# Mutations at the interface of an antibody Fv with a DUF6894 protein

The site on this DUF6894 domain-containing protein from Hyphomicrobiales mixes aspartates and glutamates with nonpolar side chains from helices and strands. A binder must cover the nonpolar surface while compensating any carboxylate it deprives of water.

Target sequence: MPRYFLHIRDRDGFTEDAEGAEFEGLAQAVAAAIVGARDILAEQIEEGRPLDGDRIEICDEGGALVETVRFADIVEIKPSFRRY

Starting Fv: VH: EVQLVESGGGLVQPGGSLRLSCAASGFTNSKYSDHWVRQSPGKGLEWVARINTDDGKTRYADSVKGRFTISADTSKNTAYLQMNSLRAEDTAIYYCSREPEYSPFGRVYWGQGTLVTVSS VL: DIQMTQSPILLSASVGDRVTITCRASQDIYRRLAWYQQRTNGSPRLLIYSADRLRSGVPSRFSGSRSGTDFTLTISSLQPEDIADYYCQQSRGYRFTFGAGTKVEIK

In silico complex, binder last:
């Protein structure tokens, strides 16, 4: 099974996935990245912290970037009208 | 391959001091926290201290506050624990642990530990 | 500080048994709980993060669950290599707390 590395980028920083994980294919690695992004966002919301992550970069064993999962694509916040 | 290696343990008398080091290799993270966790003989794990290398914030367990100081030199990829006013109850194996700022996949790493013995 | 009350202290079971270890947090920690395994003379090994997420490479017989402030580690079929000490660890805020530990042995 191919191994992928799910690195995390925020505005000014980088969190390396030094270990990686084996997946059946890229589609399964993308699914895992989506779950990971949701977990990160949920934790930040629970702690009342800024949502400052940008994306998860999926790299193969050779270090090539093969897919990106943006945090902005994981959540949708629709504006609402407020009445007094 | 990532690795954490503790050093600086040894035998010291009560009231003495030691400085532990945790040397990291193979890591390219720009933001992370380093921890010290100790384990007394025949006892459980006890968290000791944390430093966040992004904002420099430190935290200590009440049992060591005022006596121990955690620090980091990010240019050497090394964390330190300065232990002062040592007591017999500080005798333990001291582990370092590194946690990337975001770890949605359980990417926490541990060293092998270094033994500190405080005895007269 | 948040206290973690872990039970039992000692668990004796046979190979193939389903075993359960529990931790109770003294206040709400959401899903900020991890389970660690530590074999004799070994460093702690992370099994479960975020209450119920299995770390890559950990056998699927391990699972975690949460009900409010009560957390459970389950080994569905105990194996000889599972002889170890087990610890829960909360990570809410900047302070961490470990449970007192559970020694698992084969009878």
């Amino acid at each position: 099974m191919p191994r992928y590395f799910l690195h995390i980028r925020d505005r000014d920083g980088f969190t390396e996935d030094a270990e990686g994980a084996e997946f059946e294919g890229l589609a399964q690695a993308v699914a895992a990245a989506i779950v990971g992004a949701r977990d990160i966002l949920a934790e930040q919301i629970e702690e009342g912290r800024p949502l400052d992550g940008d994306r998860i970069e999926i790299c193969d064993e050779g270090g090539a970037l093969v897919e990106t999962v943006r945090f902005a694509d994981i959540v949708e916040i629709k504006p609402s009208f407020r009445r007094y | 391959e990532v690795q954490l290696v503790e050093s600086g343990g040894g035998l010291v008398q009560p009231g003495g001091s030691l400085r532990l080091s945790c040397a990291a290799s193979g890591f390219t993270n720009s933001k992370y926290s380093d921890h010290w966790v100790r384990q007394s003989p025949g006892k459980g794990l006890e968290w000791v201290a944390r430093i966040n290398t992004d904002d420099g914030k430190t935290r200590y367990a009440d049992s060591v506050k005022g006596r121990f100081t955690i620090s980091a030199d990010t240019s050497k990829n090394t964390a330190y624990l300065q232990m002062n006013s040592l007591r017999a109850e500080d005798t333990a194996i001291y582990y370092c642990s590194r946690e990337p700022e975001y770890s949605p996949f359980g990417r926490v790493y541990w060293g092998q530990g270094t033994l500190v013995t405080v005895s007269s | 500080d948040i206290q973690m009350t872990q039970s039992p202290i000692l668990l004796s079971a046979s190979v193939g048994d389903r075993v359960t270890i529990t931790c109770r947090a003294s206040q709400d920690i959401y899903r900020r709980l991890a389970w660690y395994q530590q074999r004799t003379n070994g460093s702690p090994r992370l099994l479960i993060y975020s209450a119920d997420r299995l770390r890559s490479g950990v056998p699927s017989r391990f699972s975690g669950s949460r009900s409010g402030t009560d957390f459970t580690l389950t080994i569905s079929s105990l194996q000889p290599e599972d002889i170890a000490d087990y610890y829960c660890q909360q990570s809410r805020g900047y302070r961490f707390t470990f449970g007192a530990g559970t020694k698992v042995e084969i009878k």

All structures and binding outcomes here are computed, not measured. H: and L: mark the binder's heavy and light chains, each numbered sequentially, and unprefixed residues belong to the target. Each step modifies the template, the best design so far, and its mutations are dropped unless stated otherwise.

## Step 1: H:Lys31 to Ala, L:Arg55 to His

For H:Lys31 to Ala with L:Arg55 to His, the model expects binding to fall. In the template, the CDR-H1 lysine forms a salt bridge with Asp10 and the CDR-L2 arginine forms one with Glu19. The variant cannot be placed reliably. Losing these charge pairs is a plausible cause, though their shares cannot be separated.

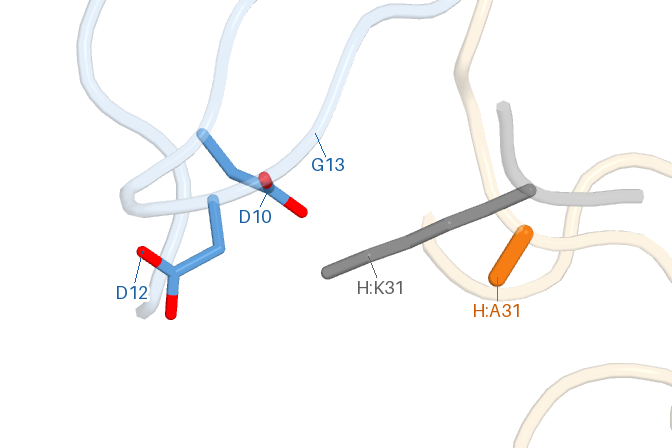
H:Lys31 to Ala overlaid on the template pose near Asp10, Asp12 and Gly13, with the old side chain gray, the new orange and target residues blue. In every panel, a dashed line is a polar contact in that particular model; the text follows the consensus of the predictions, so the two can differ.

## Step 2: H:Arg107 to Leu

Computational assessment places H:Arg107 to Leu far below the template. This CDR-H3 arginine pairs with Asp17 and Glu19 and hydrogen-bonds to the Gly20 backbone. Leucine can do neither, which probably explains why no dependable complex emerges.

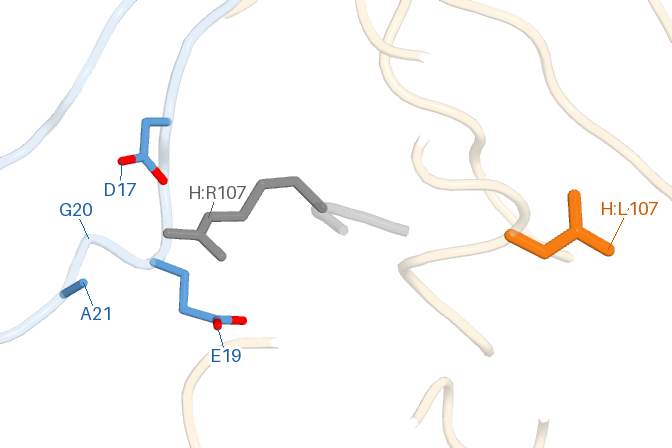
H:Arg107 to Leu overlaid on the template pose near Asp17, Glu19 and Gly20.

## Step 3: H:Pro104 to Arg, L:Arg92 to Asn

With H:Pro104 to Arg and L:Arg92 to Asn, predicted affinity decreases sharply. The CDR-H3 proline rests against Ile8, Gly36 and Ile40, whereas L:Arg92 in CDR-L3 has no persistent partner. A long, charged side chain may suit the proline's nonpolar niche poorly, but the change is not isolated and the binding mode is uncertain.

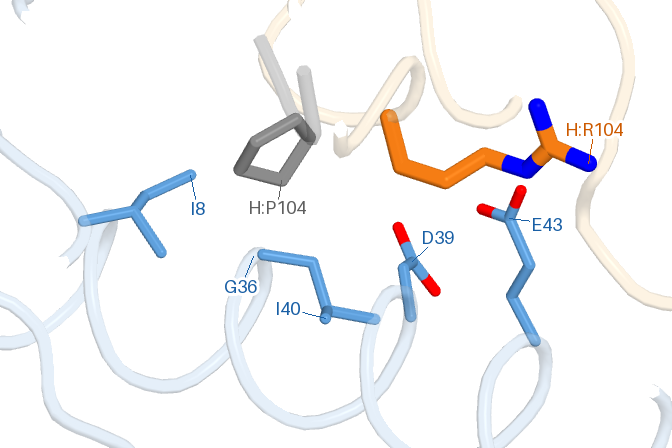
H:Pro104 to Arg with Ile8, Gly36 and Ile40.

## Step 4: H:Thr28 to Ser, L:Tyr30 to Gln

Relative to the template, H:Thr28 to Ser with L:Tyr30 to Gln is predicted to bind about the same. Serine retains the hydroxyl and the hydrogen bond to Glu16. In CDR-L1, glutamine only grazes Glu46, against which the tyrosine lies.

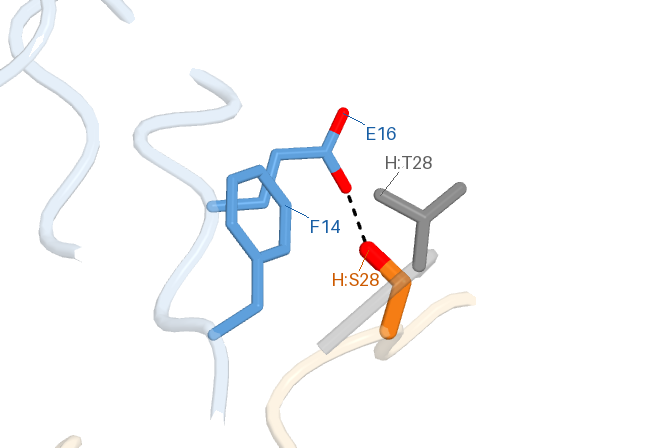
H:Thr28 to Ser with Phe14 and Glu16.

## Step 5: L:Tyr30 to Phe

In the modelled complex, the L:Tyr30 to Phe variant is predicted to bind about as favorably as the template. The ring no longer holds a steady contact with Glu46, suggesting that this packing contributes little.

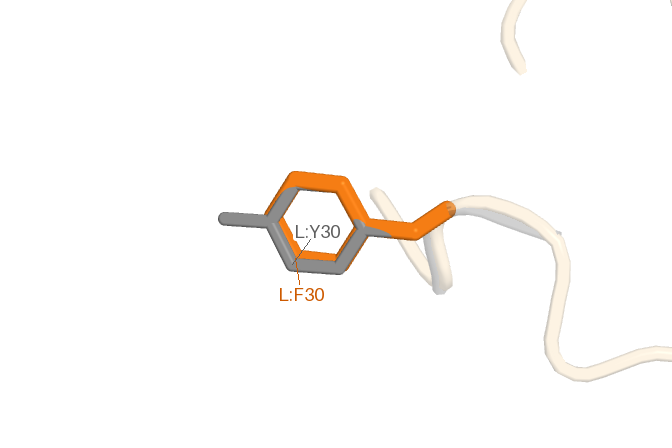
L:Tyr30 to Phe, with the old binder overlaid on the new pose and no target residue close enough to draw.

## Step 6: H:Ser30 to Lys, L:Ser56 to Asp

For H:Ser30 to Lys with L:Ser56 to Asp, the model expects binding to hold. H:Ser30 hydrogen-bonds to the Phe14 backbone, while the lysine merely brushes Asp12. L:Ser56 skims the loop around Gly20, and the aspartate pairs with Arg3 but also approaches Glu22. Gains and losses may cancel.

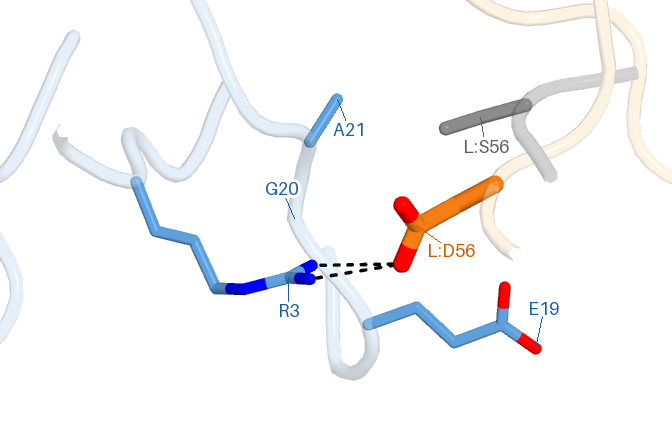
L:Ser56 to Asp with Arg3, Glu19, Gly20 and Ala21.

## Step 7: H:Lys31 to Thr, L:Arg55 to Asn

The calculations put H:Lys31 to Thr with L:Arg55 to Asn far below the template, and leave its placement unresolved. Short, neutral side chains cannot reproduce the salt bridges to Asp10 and Glu19. Together with step 1, this suggests that at least one of these positions needs a long cation.

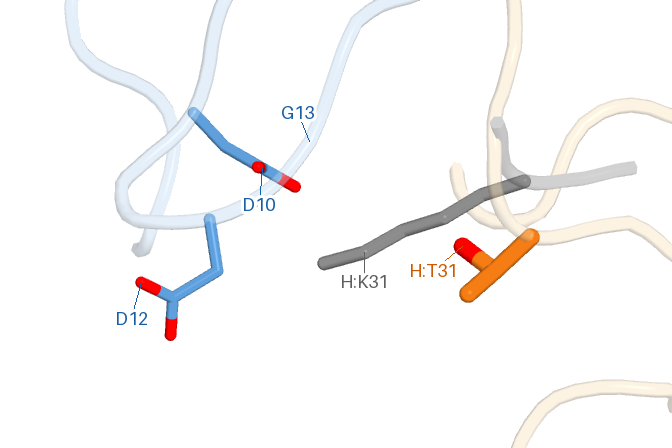
H:Lys31 to Thr overlaid on the template pose near Asp10, Asp12 and Gly13.

## Step 8: L:Tyr30 to His

After L:Tyr30 to His, predicted affinity holds. The smaller, mostly neutral ring has only marginal contact with Glu46, again implying that the tyrosine's packing is dispensable.

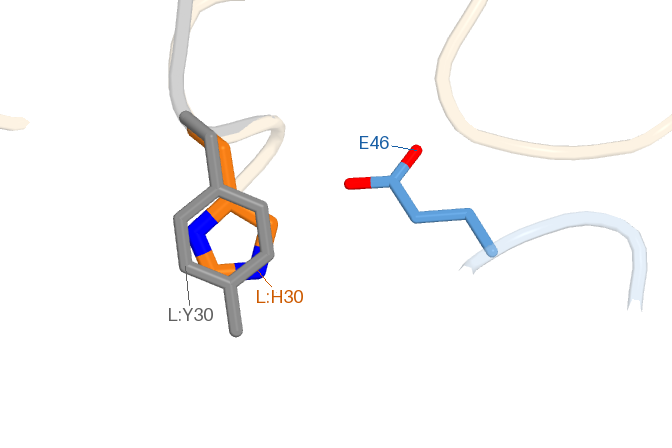
L:Tyr30 to His near Glu46, with the old binder overlaid on the new pose.

## Step 9: H:Phe105 to Lys, L:Tyr30 to Lys

H:Phe105 to Lys with L:Tyr30 to Lys is expected to bind worse than the template, and no clear binding mode results. The CDR-H3 phenylalanine covers Leu6 and Gly36, which offer an ammonium group little compensation. That mismatch is the likelier cause, since L:30 tolerates several replacements, but neither lysine is tested alone.

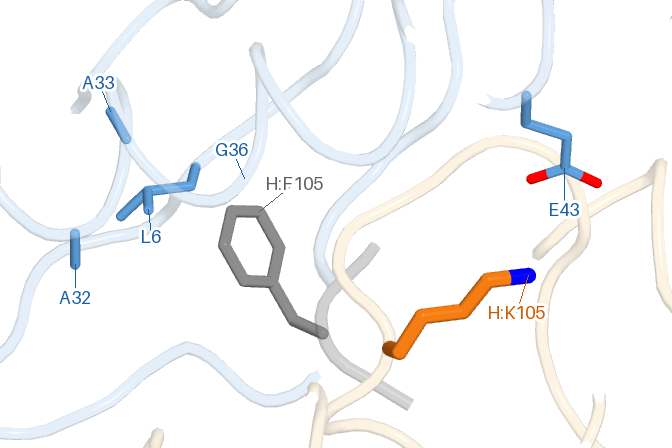
H:Phe105 to Lys with Leu6, Ala33 and Gly36.

## Step 10: L:Tyr30 to Asp, L:Arg31 to Lys

The variant with L:Tyr30 to Asp and L:Arg31 to Lys is predicted to bind less favorably than the template, and it adopts no reliable pose. L:Arg31 has no regular partner in the template, and lysine preserves its charge. The aspartate may be repelled by Glu46, the tyrosine's neighbor.

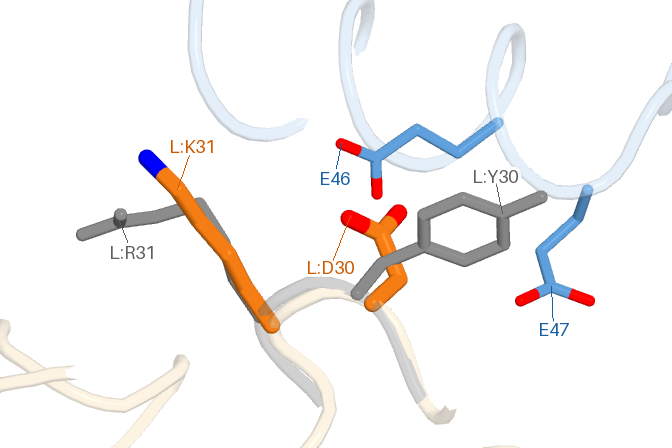
L:Tyr30 to Asp and L:Arg31 to Lys overlaid on the template pose near Glu46 and Glu47.

## Step 11: H:Tyr102 to Leu, L:Arg92 to Gly

For H:Tyr102 to Leu with L:Arg92 to Gly, the model expects little change in binding. The CDR-H3 tyrosine contacts Ile8 and Ile40 and hydrogen-bonds to Asp52, whereas leucine lies against Ile8 and Asp10. Neither residue at L:92 engages the target consistently. The aromatic ring and its hydroxyl appear replaceable.

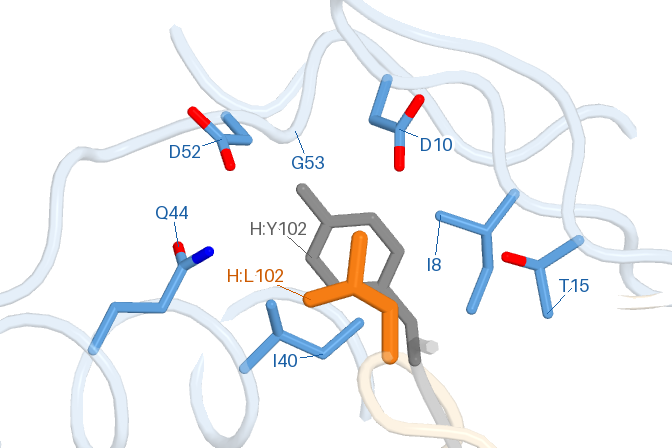
H:Tyr102 to Leu with Ile8, Asp10, Ile40 and Asp52.

## Step 12: H:Tyr102 to Arg

The calculations place H:Tyr102 to Arg far above the template. Arginine exchanges the tyrosine's contacts for salt bridges to Asp10 and Asp52, and H:Phe105 gains packing against Ile8 and Ala33. Reaching both carboxylates plausibly outweighs the loss of the H:Lys31–Asp10 and H:Arg107–Glu19 bridges. This variant becomes the template.

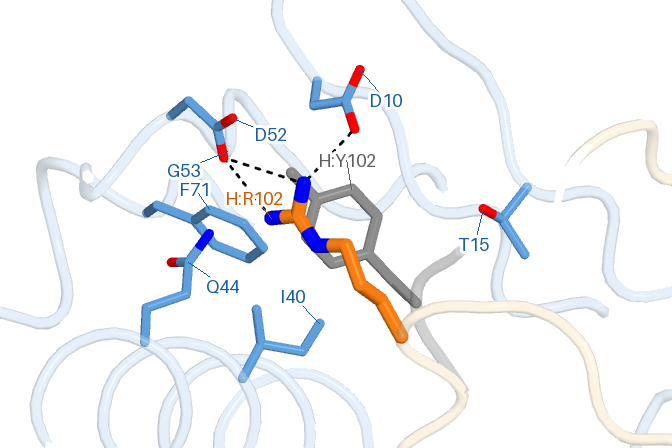
H:Tyr102 to Arg with Asp10, Ile40, Gln44 and Asp52.

## Step 13: H:Tyr109 to Arg, L:Arg53 to Met

With H:Tyr109 to Arg and L:Arg53 to Met, predicted affinity increases. At the end of CDR-H3, a hydrogen bond to Glu19 becomes a salt bridge. L:Arg53 in CDR-L2 by now lies against Val35, and methionine instead meets Ala32, a reasonable match for this nonpolar stretch of helix. H:Arg102 loses its bridge to Asp52. Either mutation could drive the gain, and both are carried forward.

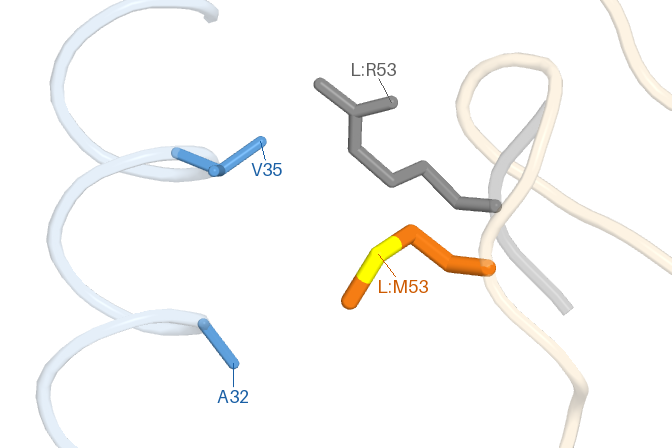
L:Arg53 to Met with Ala32 and Val35.

## Step 14: H:Lys31 to Arg, L:Tyr30 to Arg

Relative to the template, H:Lys31 to Arg with L:Tyr30 to Arg is predicted to bind better. Where the lysine only brushes Asp12, H:Arg31 pairs with Asp10, hydrogen-bonds to the Gly13 backbone and lies along Gly13 and Phe14. L:Arg30 keeps the tyrosine's current contact with Ala42 and adds salt bridges to Asp39 and Glu46. Meanwhile, L:Met53 moves to Val35 and H:Arg109 loses its bridge to Glu19. Arginine's reach and multiple hydrogen-bond donors may help at either site. Both mutations enter the template.

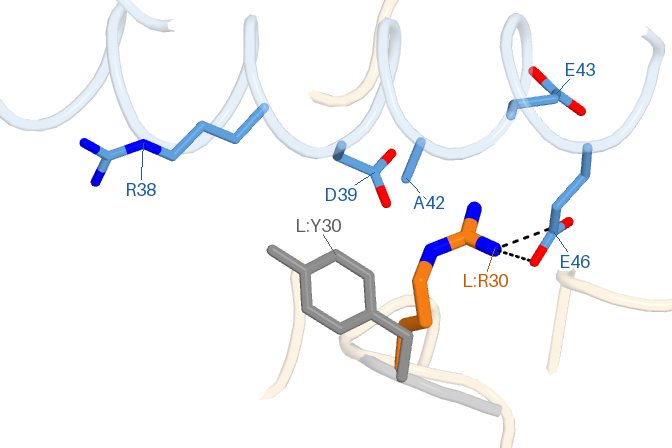
L:Tyr30 to Arg with Asp39, Ala42, Glu43 and Glu46.

## Step 15: H:Glu101 to Ile, H:Arg102 to Tyr

In the modelled complex, the variant with H:Glu101 to Ile and H:Arg102 to Tyr is expected to bind about as favorably as the template. The backbone hydrogen bond from H:101 to Thr15 dwindles to a slight contact. Tyrosine leans on Arg49, giving up the arginine's bridges to Asp10 and Asp54 and its hydrogen bond to Gln44. Given step 12, the contacts do not readily explain this tie. Removing a negative charge near an acidic surface, or a new L:Arg30–Glu43 bridge, may compensate.

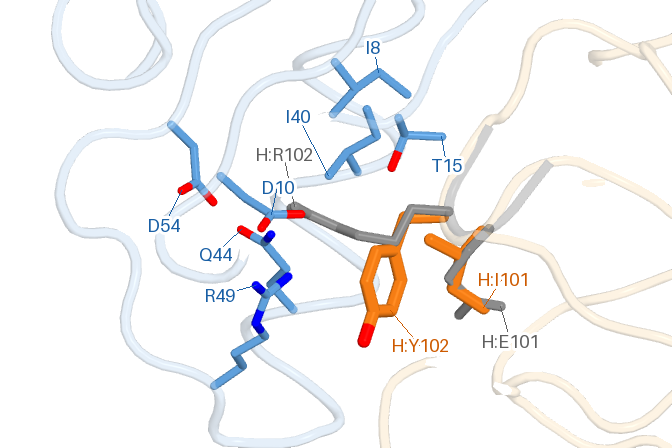
H:Glu101 to Ile and H:Arg102 to Tyr with Asp10, Thr15, Arg49 and Asp54.

## Step 16: H:Ser30 to Arg, H:Phe105 to Ser

For H:Ser30 to Arg with H:Phe105 to Ser, the model expects binding to fall steeply. At H:30, a slight contact with Phe14 gives way to a hydrogen bond to the Asp12 backbone. The phenylalanine fits against Leu6, Ala33, Gly36 and Ile56, whereas serine scarcely reaches Leu6 and Asp17. The binder shifts, and CDR-H1 loses backbone hydrogen bonds to Gly13 and Glu16. Vacating the nonpolar patch is a likely, though unisolated, cause.

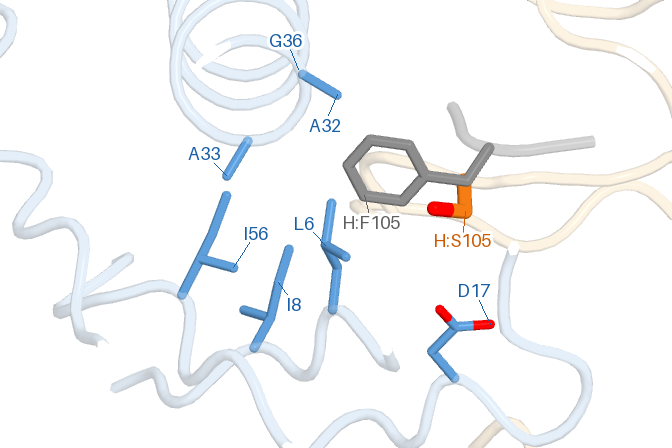
H:Phe105 to Ser with Leu6, Ala33, Gly36 and Ile56.

## Step 17: H:Ser103 to Phe, H:Phe105 to Ile

The calculations place H:Ser103 to Phe with H:Phe105 to Ile below the template. H:Ser103 hardly contacts Ile8, while the new ring lies against Ile8, Thr15 and Asp17. Isoleucine keeps only Leu6 among the partners of H:Phe105, and H:Arg107 loses its packing against Asp17. Isoleucine may be too small for the patch, or the new ring may crowd its neighbors.

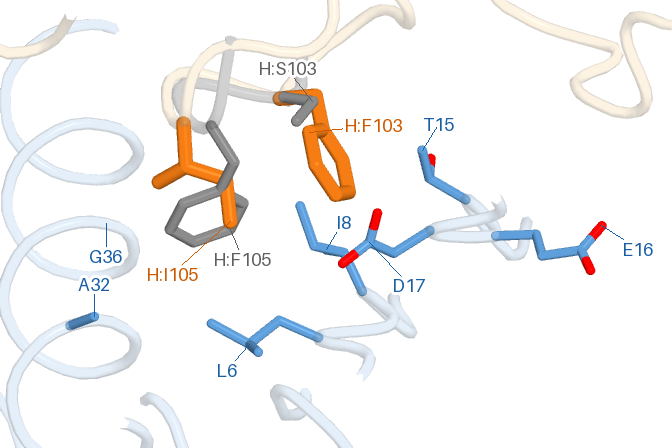
H:Ser103 to Phe and H:Phe105 to Ile with Leu6, Ile8, Thr15 and Asp17.

## The resulting design

The best design comes from step 14 and combines H:Lys31 to Arg, H:Tyr102 to Arg, H:Tyr109 to Arg, L:Tyr30 to Arg and L:Arg53 to Met. It is predicted to bind far better than the starting Fv, with a confidently modelled interface.

Final Fv: VH: EVQLVESGGGLVQPGGSLRLSCAASGFTNSRYSDHWVRQSPGKGLEWVARINTDDGKTRYADSVKGRFTISADTSKNTAYLQMNSLRAEDTAIYYCSREPERSPFGRVRWGQGTLVTVSS VL: DIQMTQSPILLSASVGDRVTITCRASQDIRRRLAWYQQRTNGSPRLLIYSADMLRSGVPSRFSGSRSGTDFTLTISSLQPEDIADYYCQQSRGYRFTFGAGTKVEIK

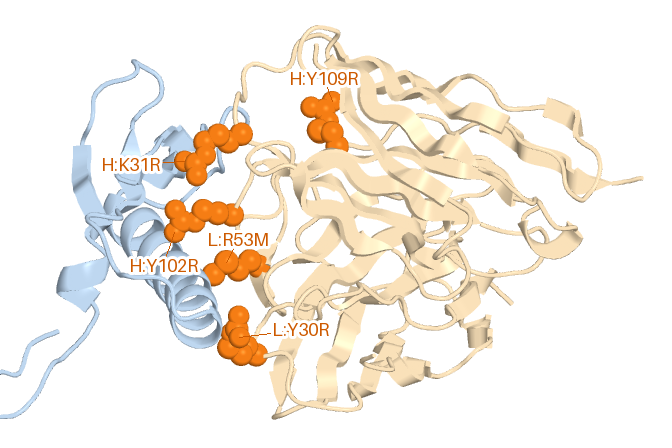
The final complex, with the target pale blue, the binder pale orange and the side chains that differ from the start as orange spheres.

## What the target asks of a binder

The predictions favor long cations around a nonpolar center. The best single-mutation evidence supports arginine at H:107, facing Asp17, and at H:102, facing Asp10 and Asp54, although step 15 shows that the latter can be lost without a predicted penalty in some contexts. H:Arg31 at Asp10 and L:Arg30 at Asp39 and Glu46 are favored jointly. L:Arg32 pairs with Asp39 and Glu43, L:Arg55 with Glu19 and L:Arg92 with Glu46.

At the center, the models favor a compact proline at H:104 against Gly36 and Ile40, and a large aromatic ring at H:105 against Leu6, Ala33, Gly36 and Ile56. L:Met53 covers Val35, and a hydroxyl at H:28 serves Glu16.

The predictions argue against leucine at H:107 and against neutralizing H:31 and L:55 together. On evidence from paired mutations, they also disfavor an acid at L:30, a cation at H:104, and a charged or smaller side chain at H:105. Added positive charge appears useful where it reaches a carboxylate without displacing the nonpolar contacts.